The target is a DUF190 domain-containing protein from the Terrabacteria group: MSDGLRLTAFVSDSDLWHHKPVYHEIVRRAQKAGLAGASAFRGIEGYGATGRIHTTRILSLADELPTIVIIVDTRAKIEAFLPQLDELIPGGLATLEPVEILHFSAARQRRAM

The starting binder is a nanobody: DVQLVESGGGLVQPGGSLRLSCAASGFTFSSADMSWFRQAPGKEREFIGAINKSGDKTYYADSEKGRFTISRDNSKNTLYLQMNSLRPEDTAVYYCAAISVDDSDDVPPNIYWGQGTLVTVSS

The two are predicted to dock like this:
Amino acid sequence: MSDGLRLTAFVSDSDLWHHKPVYHEIVRRAQKAGLAGASAFRGIEGYGATGRIHTTRILSLADELPTIVIIVDTRAKIEAFLPQLDELIPGGLATLEPVEILHFSAARQRRAM
Amino acid sequence: DVQLVESGGGLVQPGGSLRLSCAASGFTFSSADMSWFRQAPGKEREFIGAINKSGDKTYYADSEKGRFTISRDNSKNTLYLQMNSLRPEDTAVYYCAAISVDDSDDVPPNIYWGQGTLVTVSS
Repeated sequence: MSDGLRLTAFVSDSDLWHHKPVYHEIVRRAQKAGLAGASAFRGIEGYGATGRIHTTRILSLADELPTIVIIVDTRAKIEAFLPQLDELIPGGLATLEPVEILHFSAARQRRAM
Repeated sequence: DVQLVESGGGLVQPGGSLRLSCAASGFTFSSADMSWFRQAPGKEREFIGAINKSGDKTYYADSEKGRFTISRDNSKNTLYLQMNSLRPEDTAVYYCAAISVDDSDDVPPNIYWGQGTLVTVSS
């Protein structure tokens, strides 16, 4: 039984959408869509479709670092948000993972609507 | 006030087809991504698919490949779900949903649901 989904979007810190970082735009759009939260994490090393490793350990490879954006919310909200990701990362990669969401004491109910 | 009103549900025989409509008001329809969900008795709400604000891209749950088609008409503020080859397992209340409503409409960010329309597939 799963109460929610973990959405993970894989981008580069140099990816742009209308001159803005894509990771920032994903977070902004998640906020406007009423998702419970979104966090961007910059990687220190990784590679993607080109196979070229990008890493902070070597200055000439410290560009285009991997960045992931993680969003956790109810399945319905995550699924309804997917069209915006397709606009922002066309041909890109994102994963969906079932998760159990825990709300610690005094948390407001997020399903009131 | 955001309103989503589904219609077109009813009783249909297995193998039949049905087209659902969702009339939208209270927000700028052409600025919102739209989705269809369903909920069978005793089950959790299930994602069927979504369509982007311009209508040129659609997304479907893997379980619904090939039988259901989502479309929209932004000039009529209406979302559609065409269902073909219906099975008894498709019996559910079908809901449309709107997300990413334009923030210039003074509508709080959230997912907005319709009231639902019942589809019964039975011989």

The site is mostly helical. On the target, Ala33, Ala76, Ala80 and Pro83 offer nonpolar surface, alongside basic Arg28, Arg29 and Lys32, polar Gln84, and acidic Glu79, Asp86 and Glu87.

All structures and outcomes here are computed, not measured. Numbering runs sequentially along each chain, without an antibody scheme. Each step mutates the incumbent, the best binder so far, beginning with a design that cannot be reliably placed on the target.

## Step 1: Both ends of CDR3

Is combining p.Ile99Leu, p.Ser100Ile and p.Asn110Gly neutral for binding? No, the predicted benefit is large, and all three carry forward. The binder now has a defined pose: Leu99 rests against target Ala33, Phe81 and Gln84, while Ile100 grazes target Lys32. Gly110 hydrogen-bonds to that lysine, backbone to backbone. Glycine may permit the close approach, though no mutation is isolated here.

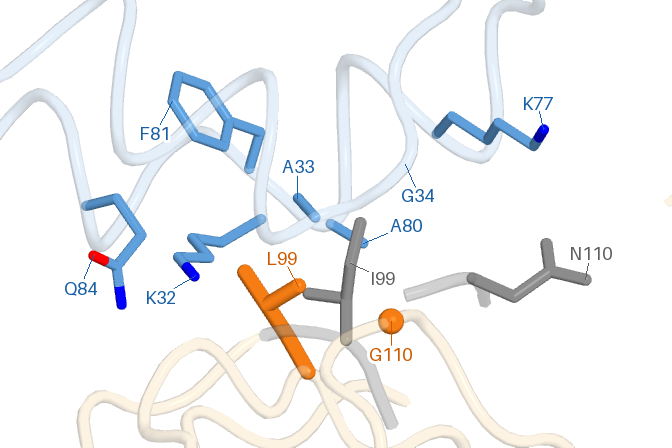
Mutations p.Ile99Leu and p.Asn110Gly near target Lys32, Ala33, Phe81 and Gln84, with old side chains gray, new ones orange and target residues blue. These views use one predicted model apiece and draw its polar contacts as dashes; the text counts only contacts that most of the models share.

## Step 2: Two charges and a valine

Do p.Lys57Asn, p.Val101Ile and p.Asp103Gln together improve or worsen binding? They worsen it, by prediction. Ile101 adds contact with target Ala33, but binder positions 57 and 103 surrender salt bridges to target Asp86 and Lys32, respectively. Binder Asp102 takes over the lysine, yet Gly110's hydrogen bond and binder Lys53's bridge to target Glu87 also disappear.

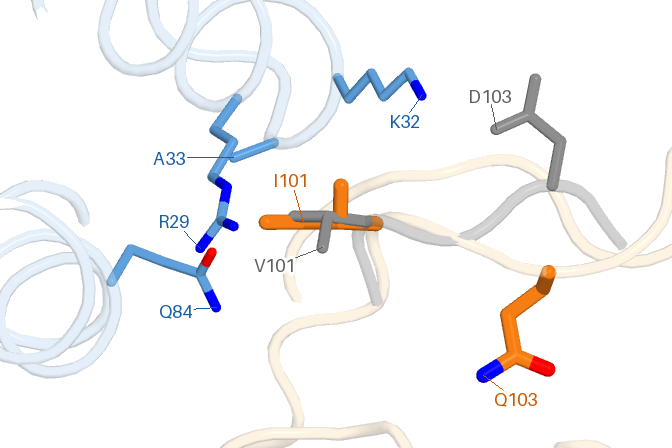
Mutations p.Val101Ile and p.Asp103Gln near target Lys32, Ala33 and Gln84.

## Step 3: Isoleucine at 35

If built, would p.Ser35Ile outbind the incumbent? Probably not; they are predicted to be even, so serine stays. Isoleucine packs against target Ala80, which serine only brushes, and binder Val101 reaches target Arg29. Losing binder Lys53's bridge to target Glu87 may offset those gains.

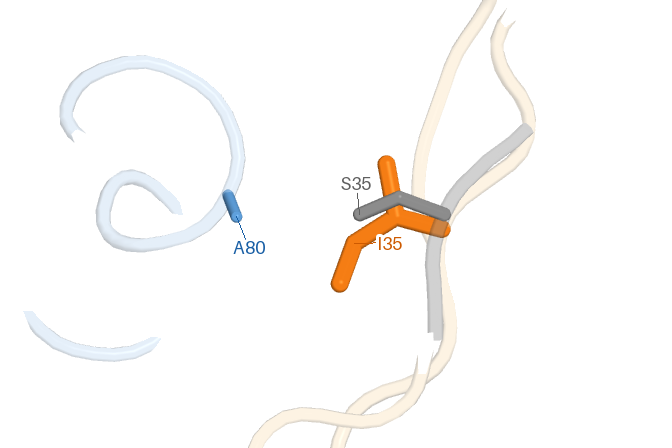
Mutation p.Ser35Ile beside target Ala80.

## Step 4: The CDR3 proline

Is p.Pro109Gly a neutral change? No, it improves predicted binding and is kept. Proline lies against target Lys32, whereas glycine hardly reaches it, so contacts don't explain the gain. Perhaps a freer backbone helps the loop settle.

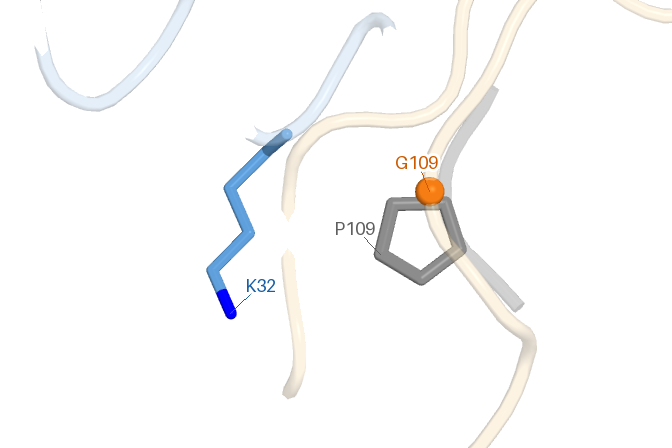
Mutation p.Pro109Gly beside target Lys32.

## Step 5: Across two loops

Does the trio p.Tyr59His, p.Leu99Val and p.Ile100Pro help or hurt? It hurts predicted binding badly. In CDR2, His59 lacks tyrosine's packing on target Pro83 and hydrogen bond to target Asp86. The shorter Val99 meets target Ala33 and Ala80 but misses Phe81 and Gln84. Proline may also constrain CDR3.

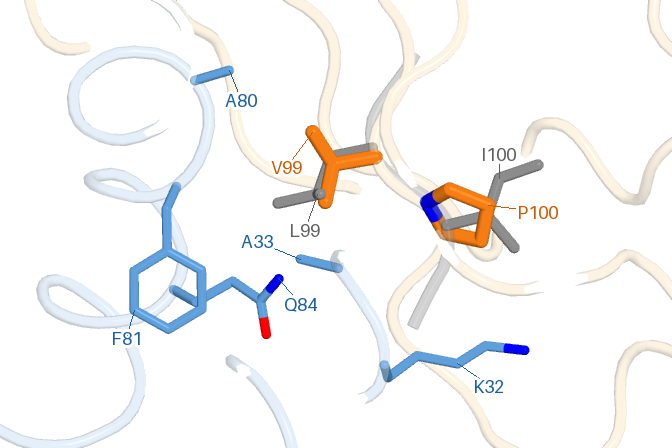
Mutations p.Leu99Val and p.Ile100Pro near target Ala33, Ala80, Phe81 and Gln84.

## Step 6: CDR2 and position 110

Would a variant with p.Ala50Gly, p.Tyr59Phe and p.Gly110Gln beat the incumbent? It is expected to fall far short, and has no reliable pose. The mutations remove a methyl touching target Pro83, a hydroxyl that probably bonds to target Asp86, and the glycine beside target Lys32. Any could be responsible.

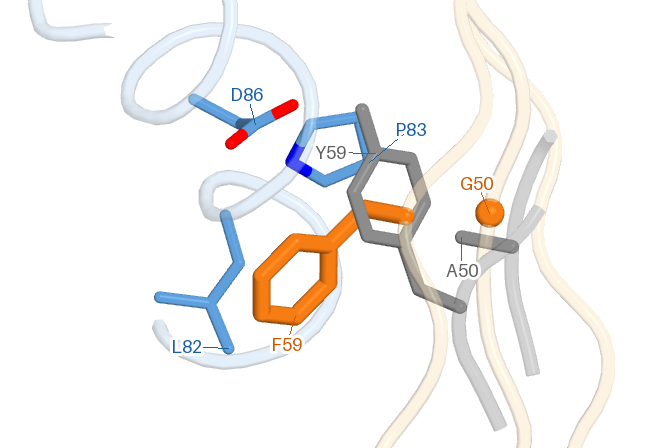
Mutations p.Tyr59Phe and p.Ala50Gly near target Leu82, Pro83 and Asp86.

## Step 7: Like for like

Are p.Lys57Arg, p.Val107Ala and p.Ile111Leu neutral together? Yes, predicted binding is about the same, and the incumbent stays. Arg57 preserves the salt bridge to target Asp86, and Leu111 the packing against target Lys77 and Ala80. Binder position 107 makes no lasting contact either way.

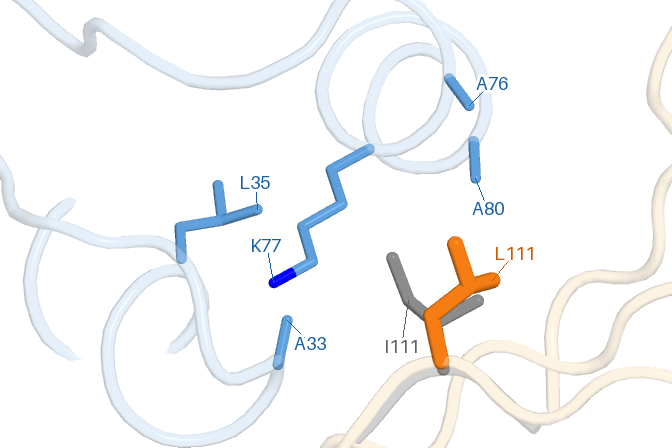
Mutation p.Ile111Leu near target Lys77 and Ala80.

## Step 8: Larger side chains in CDR1 and CDR2

Do p.Asp33Tyr, p.Ser35Val and p.Ala50Met improve or worsen binding? They improve it in the prediction, and all three enter the incumbent. Where Asp33 hydrogen-bonds to target Gln84, the longer Tyr33 packs against it and hydrogen-bonds to target Arg29 and Glu87. Met50 retains alanine's contact with target Pro83, while Val35 has no steady partner.

The pose also shifts, bringing binder framework residues Phe37 and Phe47 onto target Ala80. Binder Leu99 leaves target Phe81, and the backbone bond to target Lys32 passes from Gly110 to Ile111.

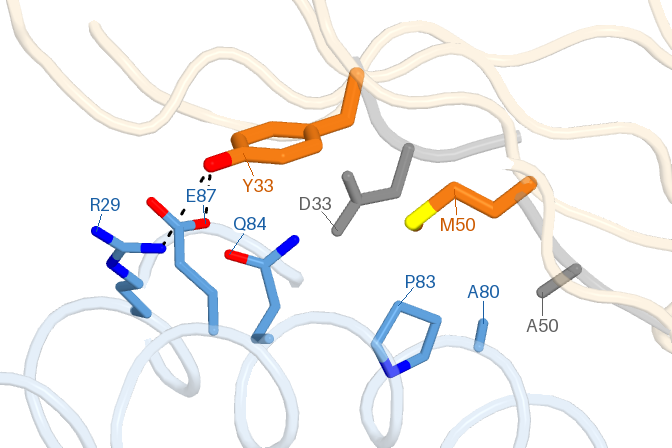
Mutations p.Asp33Tyr and p.Ala50Met near target Arg29, Pro83, Gln84 and Glu87.

## Step 9: Positions 33, 110 and 111

Would adding p.Tyr33Phe, p.Gly110Ser and p.Ile111Leu make a stronger binder? Probably not; the prediction is far worse, with no dependable pose. Phenylalanine lacks the hydroxyl for bonding to target Arg29 and Glu87, and the other mutations may disturb the backbone beside target Lys32. Their effects can't be separated.

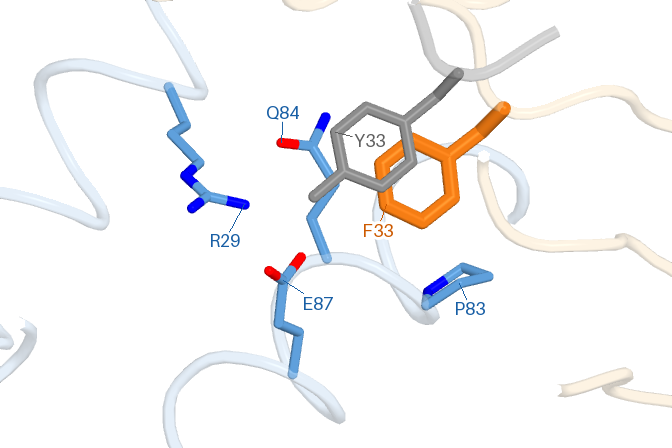
Mutation p.Tyr33Phe near target Arg29, Gln84 and Glu87.

## Step 10: Threonine at 110

Is p.Gly110Thr neutral for binding? No, it is predicted to be very detrimental, leaving the pose uncertain. Gly110 only skims target Lys32, but neighboring Ile111 bonds to that residue's backbone. A branched side chain might distort this arrangement.

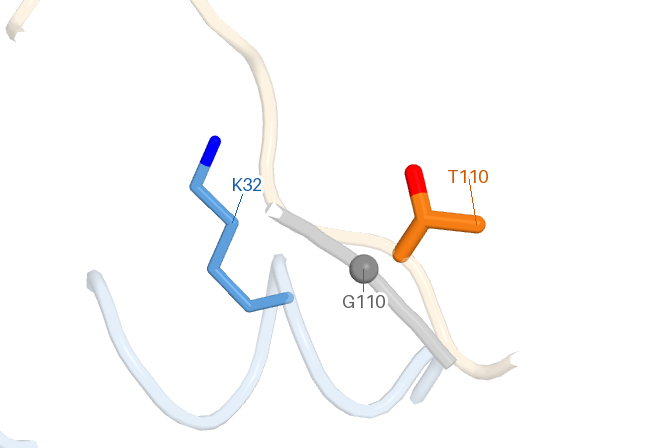
Mutation p.Gly110Thr, laid onto the incumbent's pose, beside target Lys32.

## Step 11: Two tryptophans and an aspartate

Do p.Leu99Trp, p.Val101Asp and p.Asp102Trp strengthen or weaken binding? They weaken modelled binding greatly, and no clear pose emerges. Trp99 may be too bulky for leucine's place against target Lys32, Ala33 and Gln84. Asp101 puts charge where valine packs against target Arg29, and Trp102 cannot keep the salt bridge to target Arg28.

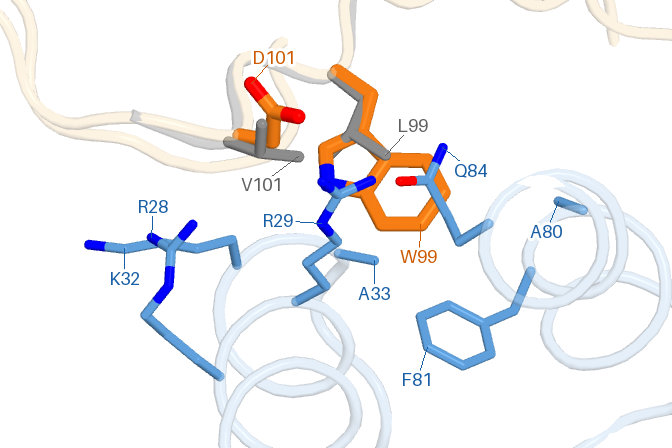
Mutations p.Leu99Trp and p.Val101Asp, overlaid on the incumbent's pose, near target Arg28, Arg29, Ala33 and Gln84.

## Step 12: Serine at 101

Would p.Val101Ser alone beat the incumbent? It is expected to trail far behind, with no trustworthy placement. Valine's backbone bonds to target Arg28, which serine could also do in principle. Lost packing against target Arg29 is therefore the likelier cause, as arginine's stem offers nonpolar surface.

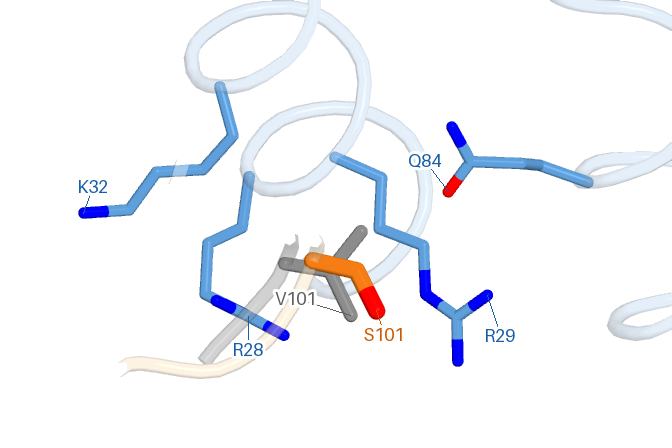
Mutation p.Val101Ser near target Arg28 and Arg29.

## Step 13: Serine at 103

Does p.Asp103Ser leave binding unchanged? No, predicted binding drops sharply and the pose becomes unreliable. Asp103 forms a salt bridge with target Lys32 that uncharged serine cannot replace, suggesting that this pair helps anchor CDR3.

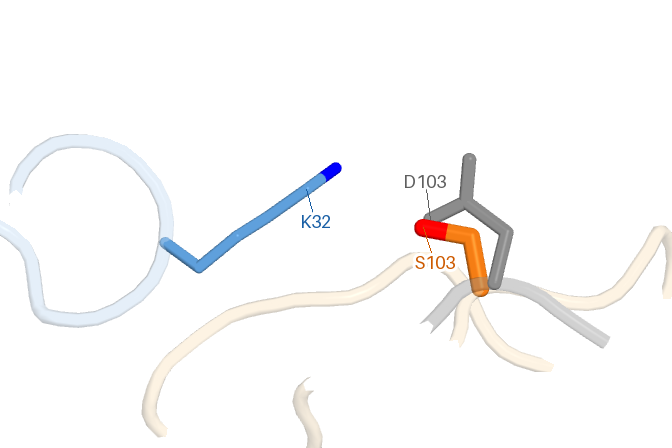
Mutation p.Asp103Ser, placed on the incumbent's pose, beside target Lys32.

## Step 14: Alanine at 110

Does p.Gly110Ala improve or worsen binding? It worsens predicted binding severely, leaving no convincing pose. Glycine's faint contact with target Lys32 doesn't explain this. Since even a methyl is costly, the loop may need either the clearance or the backbone angles that glycine allows.

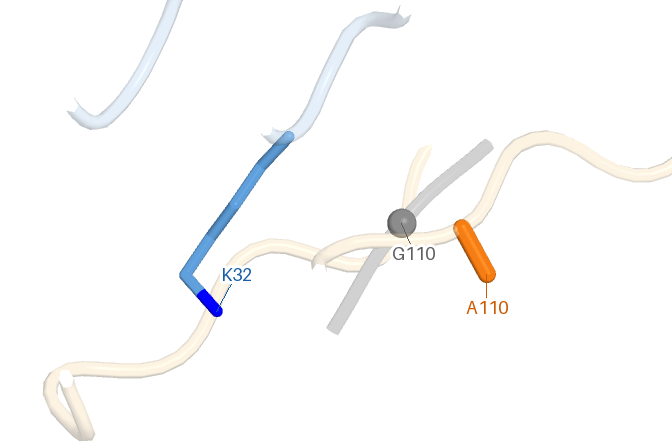
Mutation p.Gly110Ala beside target Lys32.

## Step 15: Rings and an amide in CDR3

Would p.Leu99His, p.Val101Trp and p.Asp103Gln together outdo the incumbent? Probably not; computed binding is far poorer, and the pose unresolved. A polar ring replaces leucine against target Ala33, a large one replaces valine against target Arg29, and the charge facing target Lys32 vanishes. Each may contribute.

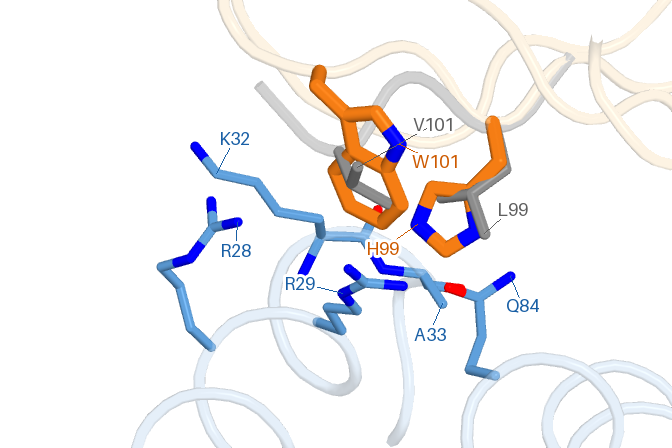
Mutations p.Val101Trp and p.Leu99His, laid onto the incumbent's pose, near target Arg29, Lys32 and Ala33.

## Step 16: Lysine at 33

Is p.Tyr33Lys a neutral swap? No, the predicted loss is large, and the binder can't be placed with confidence. Lysine could conceivably pair with target Glu87, but it lacks tyrosine's ring for packing against target Gln84 and may repel target Arg29.

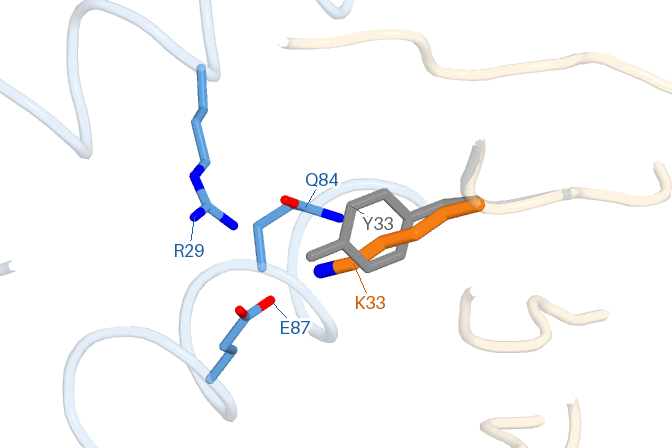
Mutation p.Tyr33Lys, overlaid on the incumbent's pose, near target Arg29, Gln84 and Glu87.

## Step 17: Alanine at 50

Does the reversion p.Met50Ala help or hurt? It hurts predicted binding, so methionine stays. Alanine scarcely reaches target Pro83. Binder Tyr33 and Val35 gain packing, but Leu99 loses it against target Lys32, as does Ile111 against target Ala33. Methionine's length seems useful in this pose.

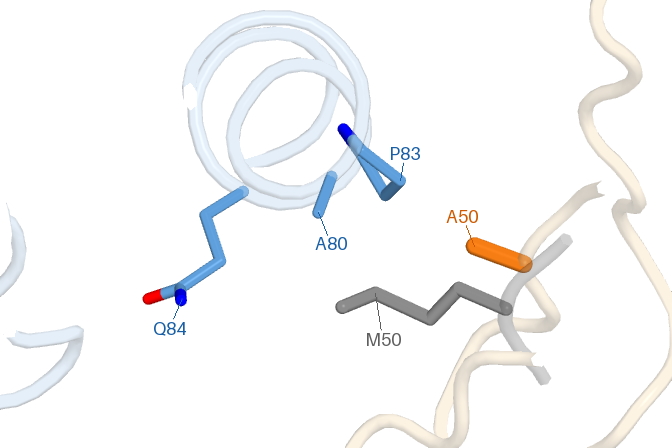
Mutation p.Met50Ala near target Ala80, Pro83 and Gln84.

## What this target wants

The best design is the one from step 8, predicted to bind far better than the start. It carries p.Asp33Tyr, p.Ser35Val, p.Ala50Met, p.Ile99Leu, p.Ser100Ile, p.Pro109Gly and p.Asn110Gly.

Its sequence is: DVQLVESGGGLVQPGGSLRLSCAASGFTFSSAYMVWFRQAPGKEREFIGMINKSGDKTYYADSEKGRFTISRDNSKNTLYLQMNSLRPEDTAVYYCAALIVDDSDDVPGGIYWGQGTLVTVSS

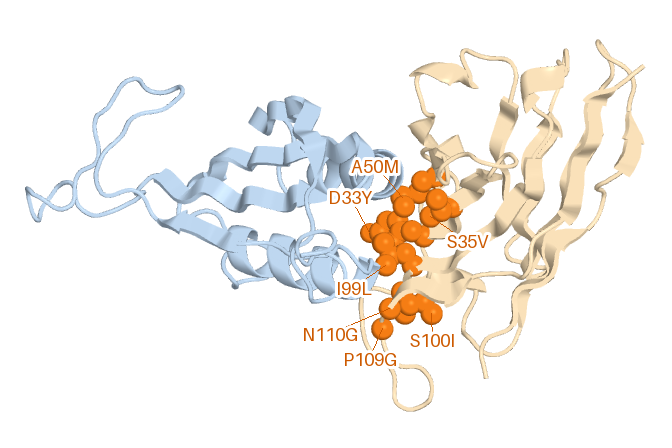
The final complex, with the target pale blue, the binder pale orange and side chains that differ from the start as orange spheres.

The predictions favor nonpolar packing on the helices, supported by specific polar contacts. Binder Met50 and Tyr59 cover target Pro83, with the tyrosine also bonding to target Asp86. Binder Tyr33 supplies a ring for target Gln84 and hydrogen bonds for target Arg29 and Glu87. Framework Phe37 and Phe47 cover target Ala76 and Ala80, though neither is varied here.

In CDR3, they favor modest aliphatic side chains at 99, 101 and 111, aspartates at 102 and 103 facing target Arg28 and Lys32, and glycines at 109 and 110. Single mutations argue most strongly against adding a side chain at 110, putting serine at 101 or 103, or putting lysine at 33. Large rings at 99 and 101 also look unfavorable, although that evidence comes only from combined mutations.